The target is a restriction endonuclease type IV Mrr domain-containing protein.

Target sequence: MKNKLKTALSAIKSGAPIEEASRDVDWKDFEGLVAEILESKNFEVIRNFRMRKPTMEIDVVGIHLGVAVLIDCKHWKRMTNSALEKIVQRQIDRVKHYVTNTDEVVAAPVIVTLYQEETKFVSKVPIVPIIQFSSFIDEFYGNLEEIRTIEK

Starting minibinder sequence: QKLSELSESELAAIAAALGDVKKKLKAMKGLSKEEKSKARHRIIRELAESGVKSSKAALLAIRKLVQ

Every structure and binding outcome described here is a computational prediction, not a measurement.

## Mutant 1: H41->K

The predicted interface with H41->K is worse than that of the running best, which for now is the starting design. H41, on binder helix 2, rests against target L144 and T149 and hydrogen-bonds to target E145 and E151. Lysine might seem a natural partner for glutamates, yet the mutant cannot be placed reliably on the target. Positive charge probably does not replace a compact ring that both packs and hydrogen-bonds.

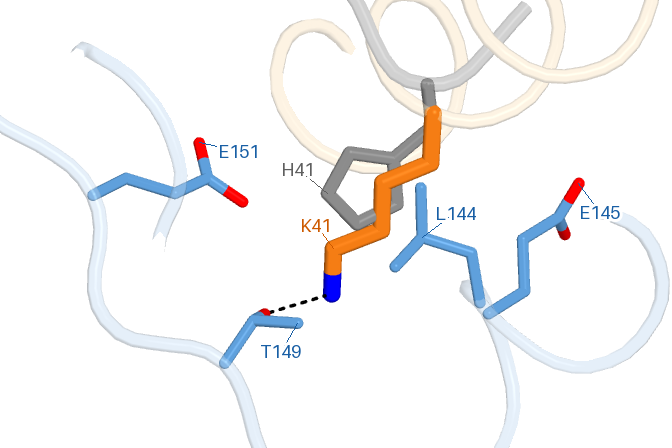
H41->K, with the old side chain in gray, the new one in orange, and target L144, E145, T149 and E151 in blue. Only one of the repeated predictions is pictured each time, with dashes for its possible hydrogen bonds; some don't hold up in repeat predictions, and the text doesn't count them.

## Mutant 2: H41->E

According to the model, H41->E greatly diminishes binding. No dependable bound arrangement emerges. The mutation puts a negative charge where histidine bonds to target E145 and E151, so repulsion plausibly explains why it fares even worse than lysine.

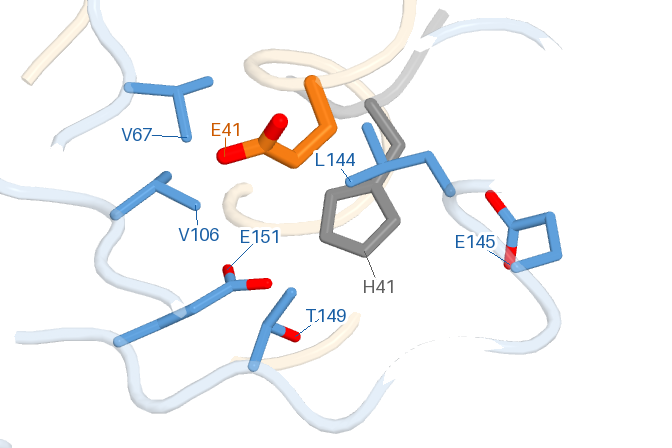
H41->E laid onto the earlier design's pose, near target L144, E145, T149 and E151.

## Mutant 3: S37->N

Set against the running best, S37->N is predicted to underperform by a wide margin. The hydroxyl of S37, on binder helix 2, hydrogen-bonds to target E151, whereas the mutant's contacts are too uncertain to read. Asparagine can also donate hydrogen bonds, but its longer side chain may not suit the spacing.

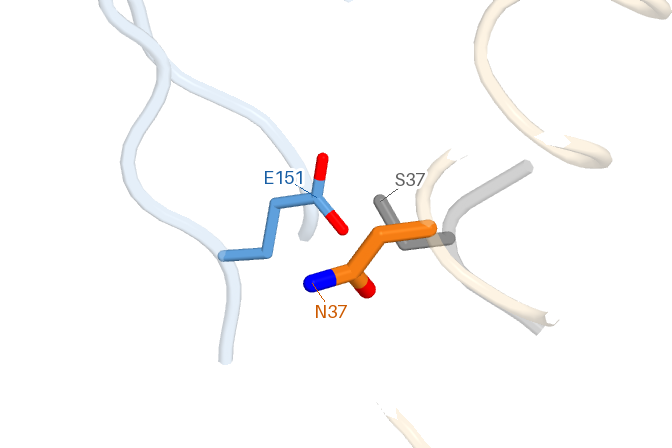
S37->N beside target E151.

## Mutant 4: A48->K

The A48->K mutant is expected to bind the target far worse. The methyl group of A48, on binder helix 2, lies against target Y141. With lysine the model finds no convincing complex, perhaps because a long, charged side chain cannot fit where the helix comes so close to the target.

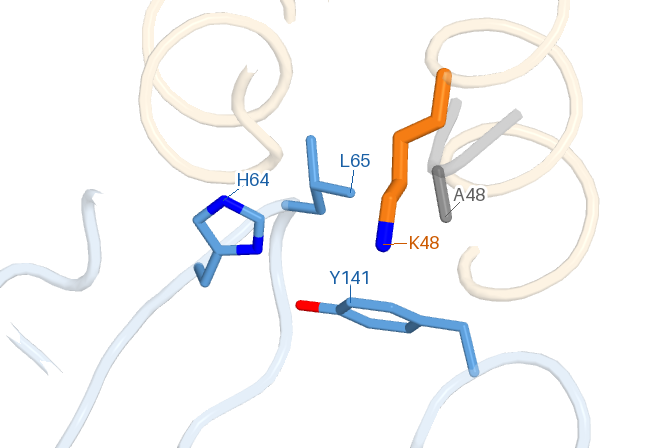
A48->K laid onto the earlier design's pose, with target H64, L65 and Y141.

## Mutant 5: L60->K

In the prediction, L60->K makes the binder much stickier toward the target. L60, on binder helix 3, has no consistent target contact, and K60 only grazes target E44, so direct contacts do not explain the size of the gain. Lysine may complement the negative charge nearby while removing an exposed greasy side chain. This mutant becomes the running best, and K60 is carried forward.

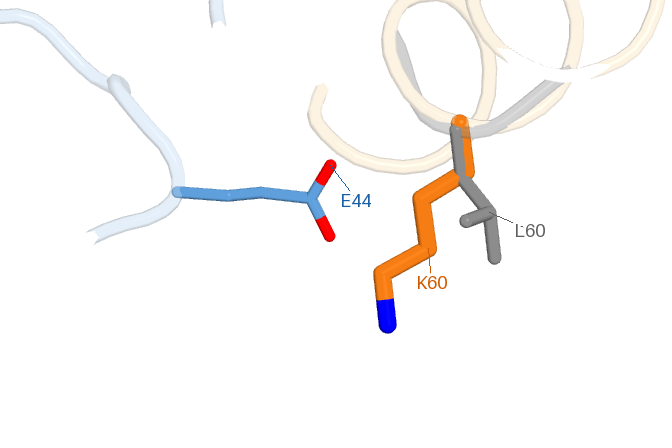
L60->K near target E44.

## Mutant 6: R45->K

R45->K appears to impair predicted binding severely. In the starting design, R45 on binder helix 2 leans on target Y141 and forms a salt bridge with target E145. Lysine keeps the charge, but the binder's placement becomes uncertain. Charge alone therefore seems insufficient, and arginine's reach or its broad, flat end may matter.

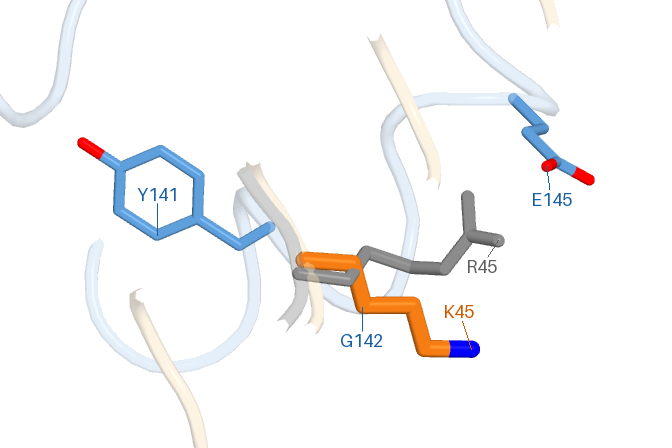
R45->K with target Y141, G142 and E145.

## Mutant 7: S54->N

The computed interface with S54->N is about as good as that of the running best. Either residue at this binder loop position only brushes target N42. Nearby, binder K53 shifts its backbone hydrogen bond from target N42 to H64 and gains contact with target L65, while binder K56 loses touch with N42. These changes may roughly cancel, and the running best keeps S54.

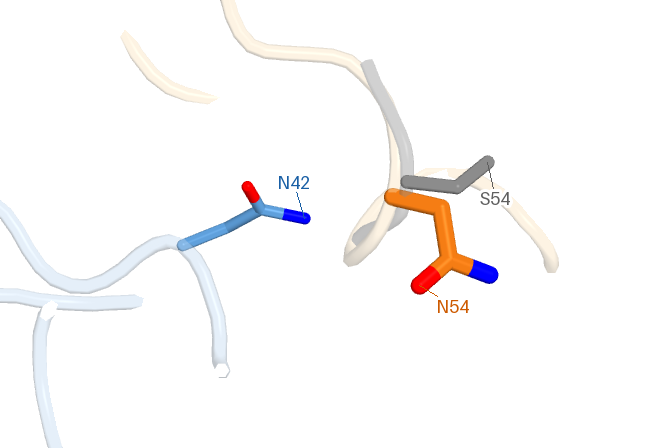
S54->N beside target N42.

## Mutant 8: A48->M

The model indicates that A48->M sharply weakens binding. Alanine's contact with target Y141 gives way to a complex too uncertain to interpret. Methionine is uncharged and often packs well against aromatic rings, so its failure alongside lysine points to size as the likely problem.

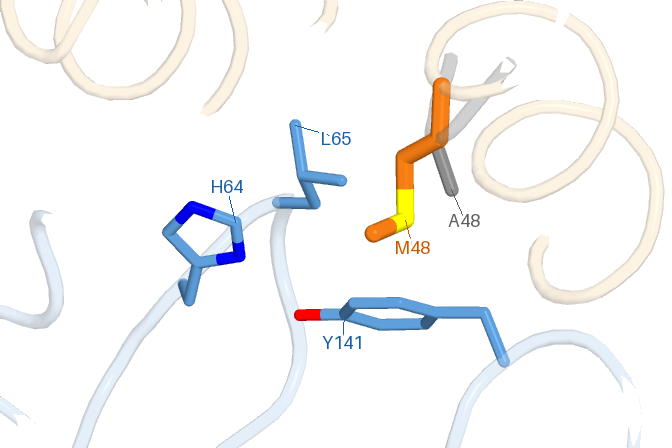
A48->M laid onto the earlier design's pose, with target H64, L65 and Y141.

## Mutant 9: V66->L

V66->L outperforms the running best in the predictions. V66, at the end of binder helix 3, hardly reaches target G66 and V105, while the longer leucine settles against G66. Glycine has no side chain, so leucine can plausibly cover the backbone there.

Elsewhere, binder H41 gains packing against target E151, binder R40 loses a salt bridge to that glutamate, and binder I44 loses contact with target L144. The gain may therefore not be purely local. L66 joins K60 in the new running best.

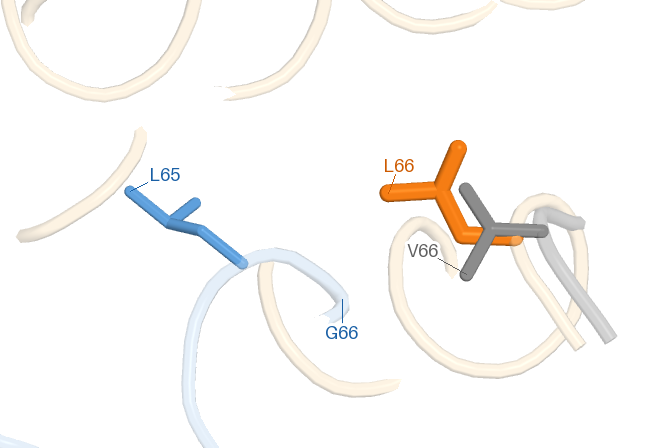
V66->L with target L65 and G66.

## Mutant 10: A48->G

The A48->G mutant is predicted to bind far less well. Without the methyl group, the position keeps only a faint contact with target Y141. Binder I44 loses target V67, and binder H41 trades its hydrogen bond to target E145 and packing against E151 for contacts with target T149. Binder R40 regains its salt bridge to target E151.

Glycine probably both leaves a gap and loosens the helix. Taken with lysine and methionine, it suggests a space suited to a methyl group.

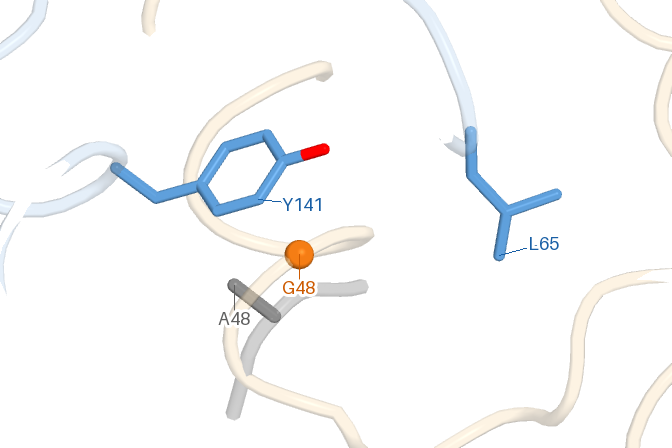
A48->G with target L65 and Y141.

## Mutant 11: I44->Y

As modelled, I44->Y leaves the binder much less sticky toward the target. I44, on binder helix 2, nestles against target V67 and Y141. Tyrosine keeps both and also reaches target L65, G66, V106 and L144. However, binder R40, H41 and L59 lose their packing against target V106, E151 and N42, respectively. The bulky ring may wedge the surfaces apart, so a residue can touch more of the target while the whole interface suffers.

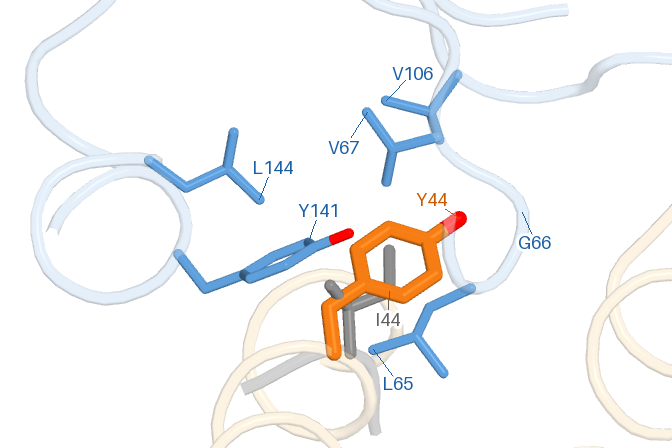
I44->Y among target L65, G66, V67, V106, Y141 and L144.

## Mutant 12: Q67->V

Q67->V appears to do great harm to computed binding. Q67, the binder's C-terminal residue, lies against target D103 and hydrogen-bonds to target E104. Valine keeps the D103 contact, but its side chain cannot make the bond, and binder L59 also loses target N42. This acidic target loop seems to prefer a polar partner.

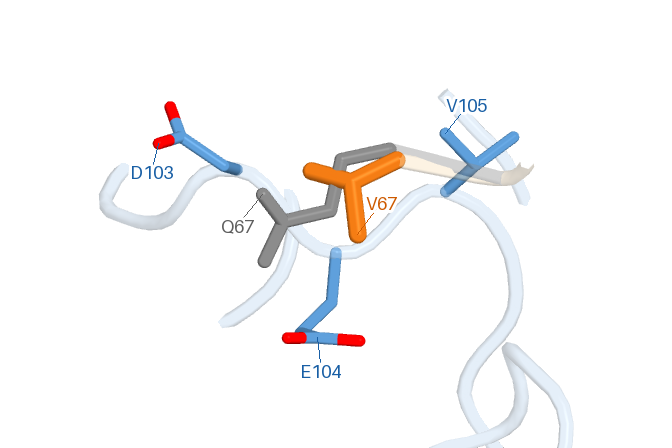
Q67->V with target D103, E104 and V105.

## Mutant 13: I44->V

The predicted interface with I44->V is far worse than that of the running best. Valine still touches target V67 and Y141, and the losses lie elsewhere: binder H41 and K56 stop packing against target E151 and N42, respectively, and binder R45 loses its salt bridge to target E145. Since a larger and a smaller residue both disturb other contacts, isoleucine may set how the binder sits on the target.

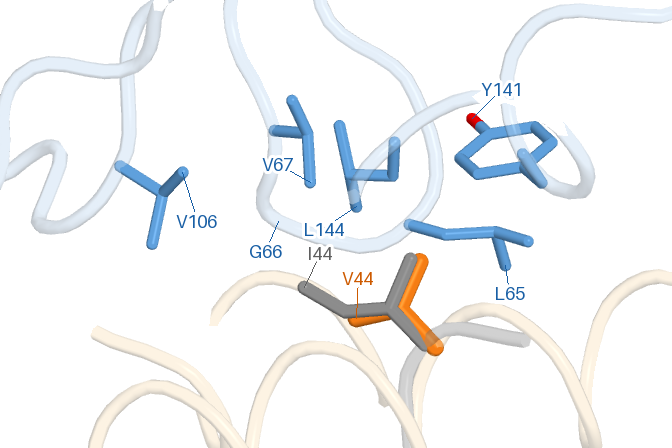
I44->V amid target residues including V67, V106, Y141 and L144.

## Mutant 14: R45->Y

By the model's account, R45->Y has little effect on binding. The salt bridge to target E145 disappears, and tyrosine instead lies against target Y141 and G142. Packing by the flat ring seems to compensate, which implies that this position need not be charged. The running best keeps R45.

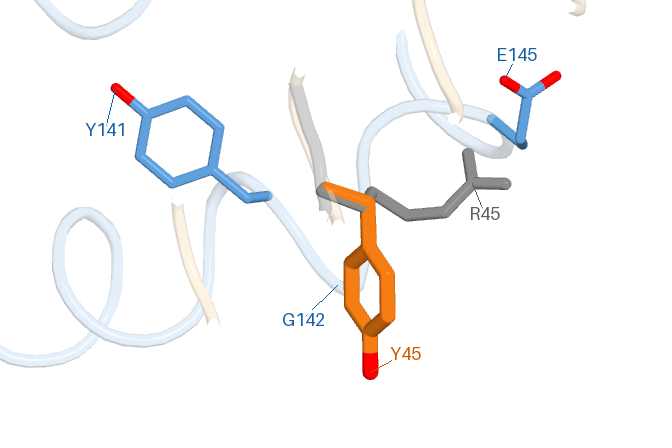
R45->Y with target Y141, G142 and E145.

## Mutant 15: R45->N

Compared with the running best, R45->N is predicted to fall far behind. The mutant has no well-defined position on the target. Asparagine is probably too short to reproduce either arginine's link to target E145 or tyrosine's packing against target Y141.

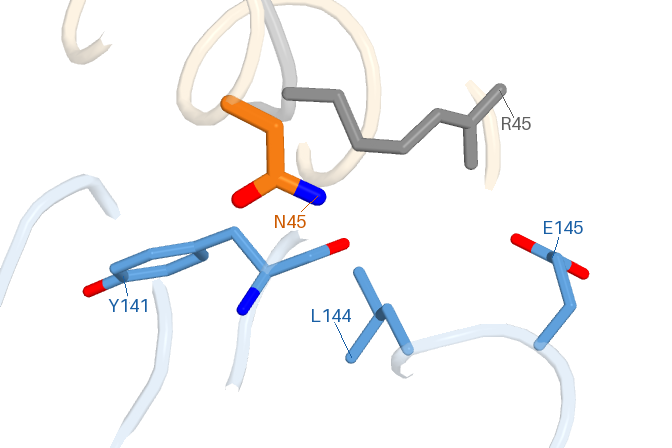
R45->N laid onto the earlier design's pose, with target Y141, L144 and E145.

## Mutant 16: R45->P

The R45->P mutant is expected to bind much more weakly. No trustworthy complex is available to show its contacts. Proline cannot form arginine's salt bridge to target E145, and because it lacks a backbone amide hydrogen, it may also distort binder helix 2.

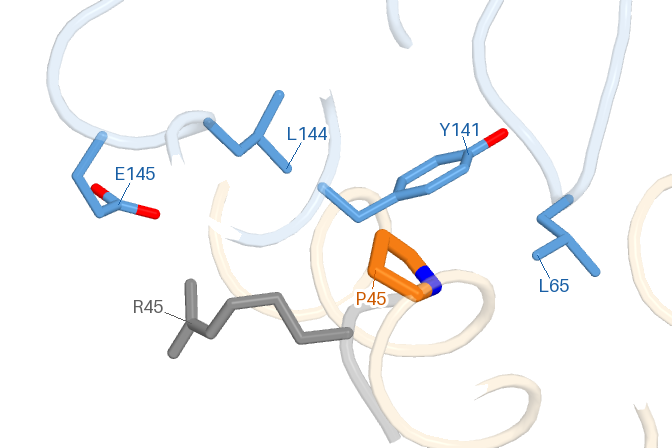
R45->P laid onto the earlier design's pose, with target L65, Y141, L144 and E145.

## The overall best

The best design in the series carries L60->K and V66->L. It is predicted to bind far better than the starting design, and its interface is modelled with confidence.

Final sequence: QKLSELSESELAAIAAALGDVKKKLKAMKGLSKEEKSKARHRIIRELAESGVKSSKAALKAIRKLLQ

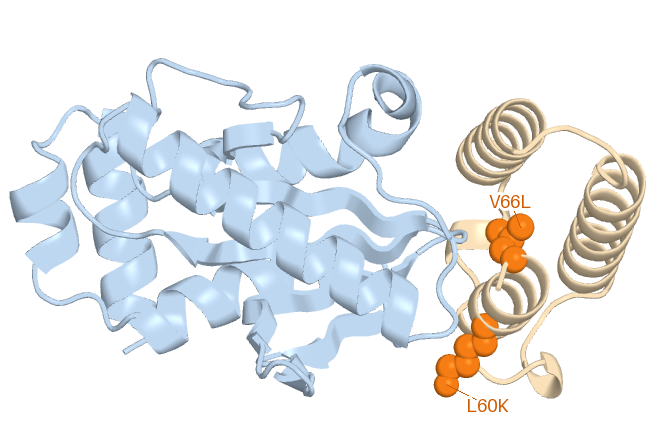
The final complex, with the target in pale blue, the binder in pale orange, and the side chains from L60->K and V66->L as orange spheres.

## What this target wants

On binder helix 2, the predictions favor closely sized nonpolar side chains: isoleucine at 44 against target V67 and Y141, and alanine at 48 against Y141. Beside them, they favor serine at 37 to hydrogen-bond with target E151, and histidine at 41 to bond with both E145 and E151. Position 45 accepts arginine for a salt bridge or tyrosine for packing.

On and just beyond binder helix 3, they favor lysine at 60 near target E44, leucine at 66 against target G66, and glutamine at 67 bonding to target E104. Binder L47, L59 and I62 gather around target L65, binder R40 rests on target V105 and V106, and binder R63 pairs with target E44 and E104, although no mutant tests these positions. Binder loop position 54 tolerates serine or asparagine.

The predictions argue against changing side-chain size at binder positions 44 and 48, placing lysine or especially glutamate at 41, and using asparagine at 37 or valine at 67. At 45, they disfavor lysine, asparagine and proline. Along helix 2 in particular, even a chemically similar replacement can cost a great deal of predicted binding.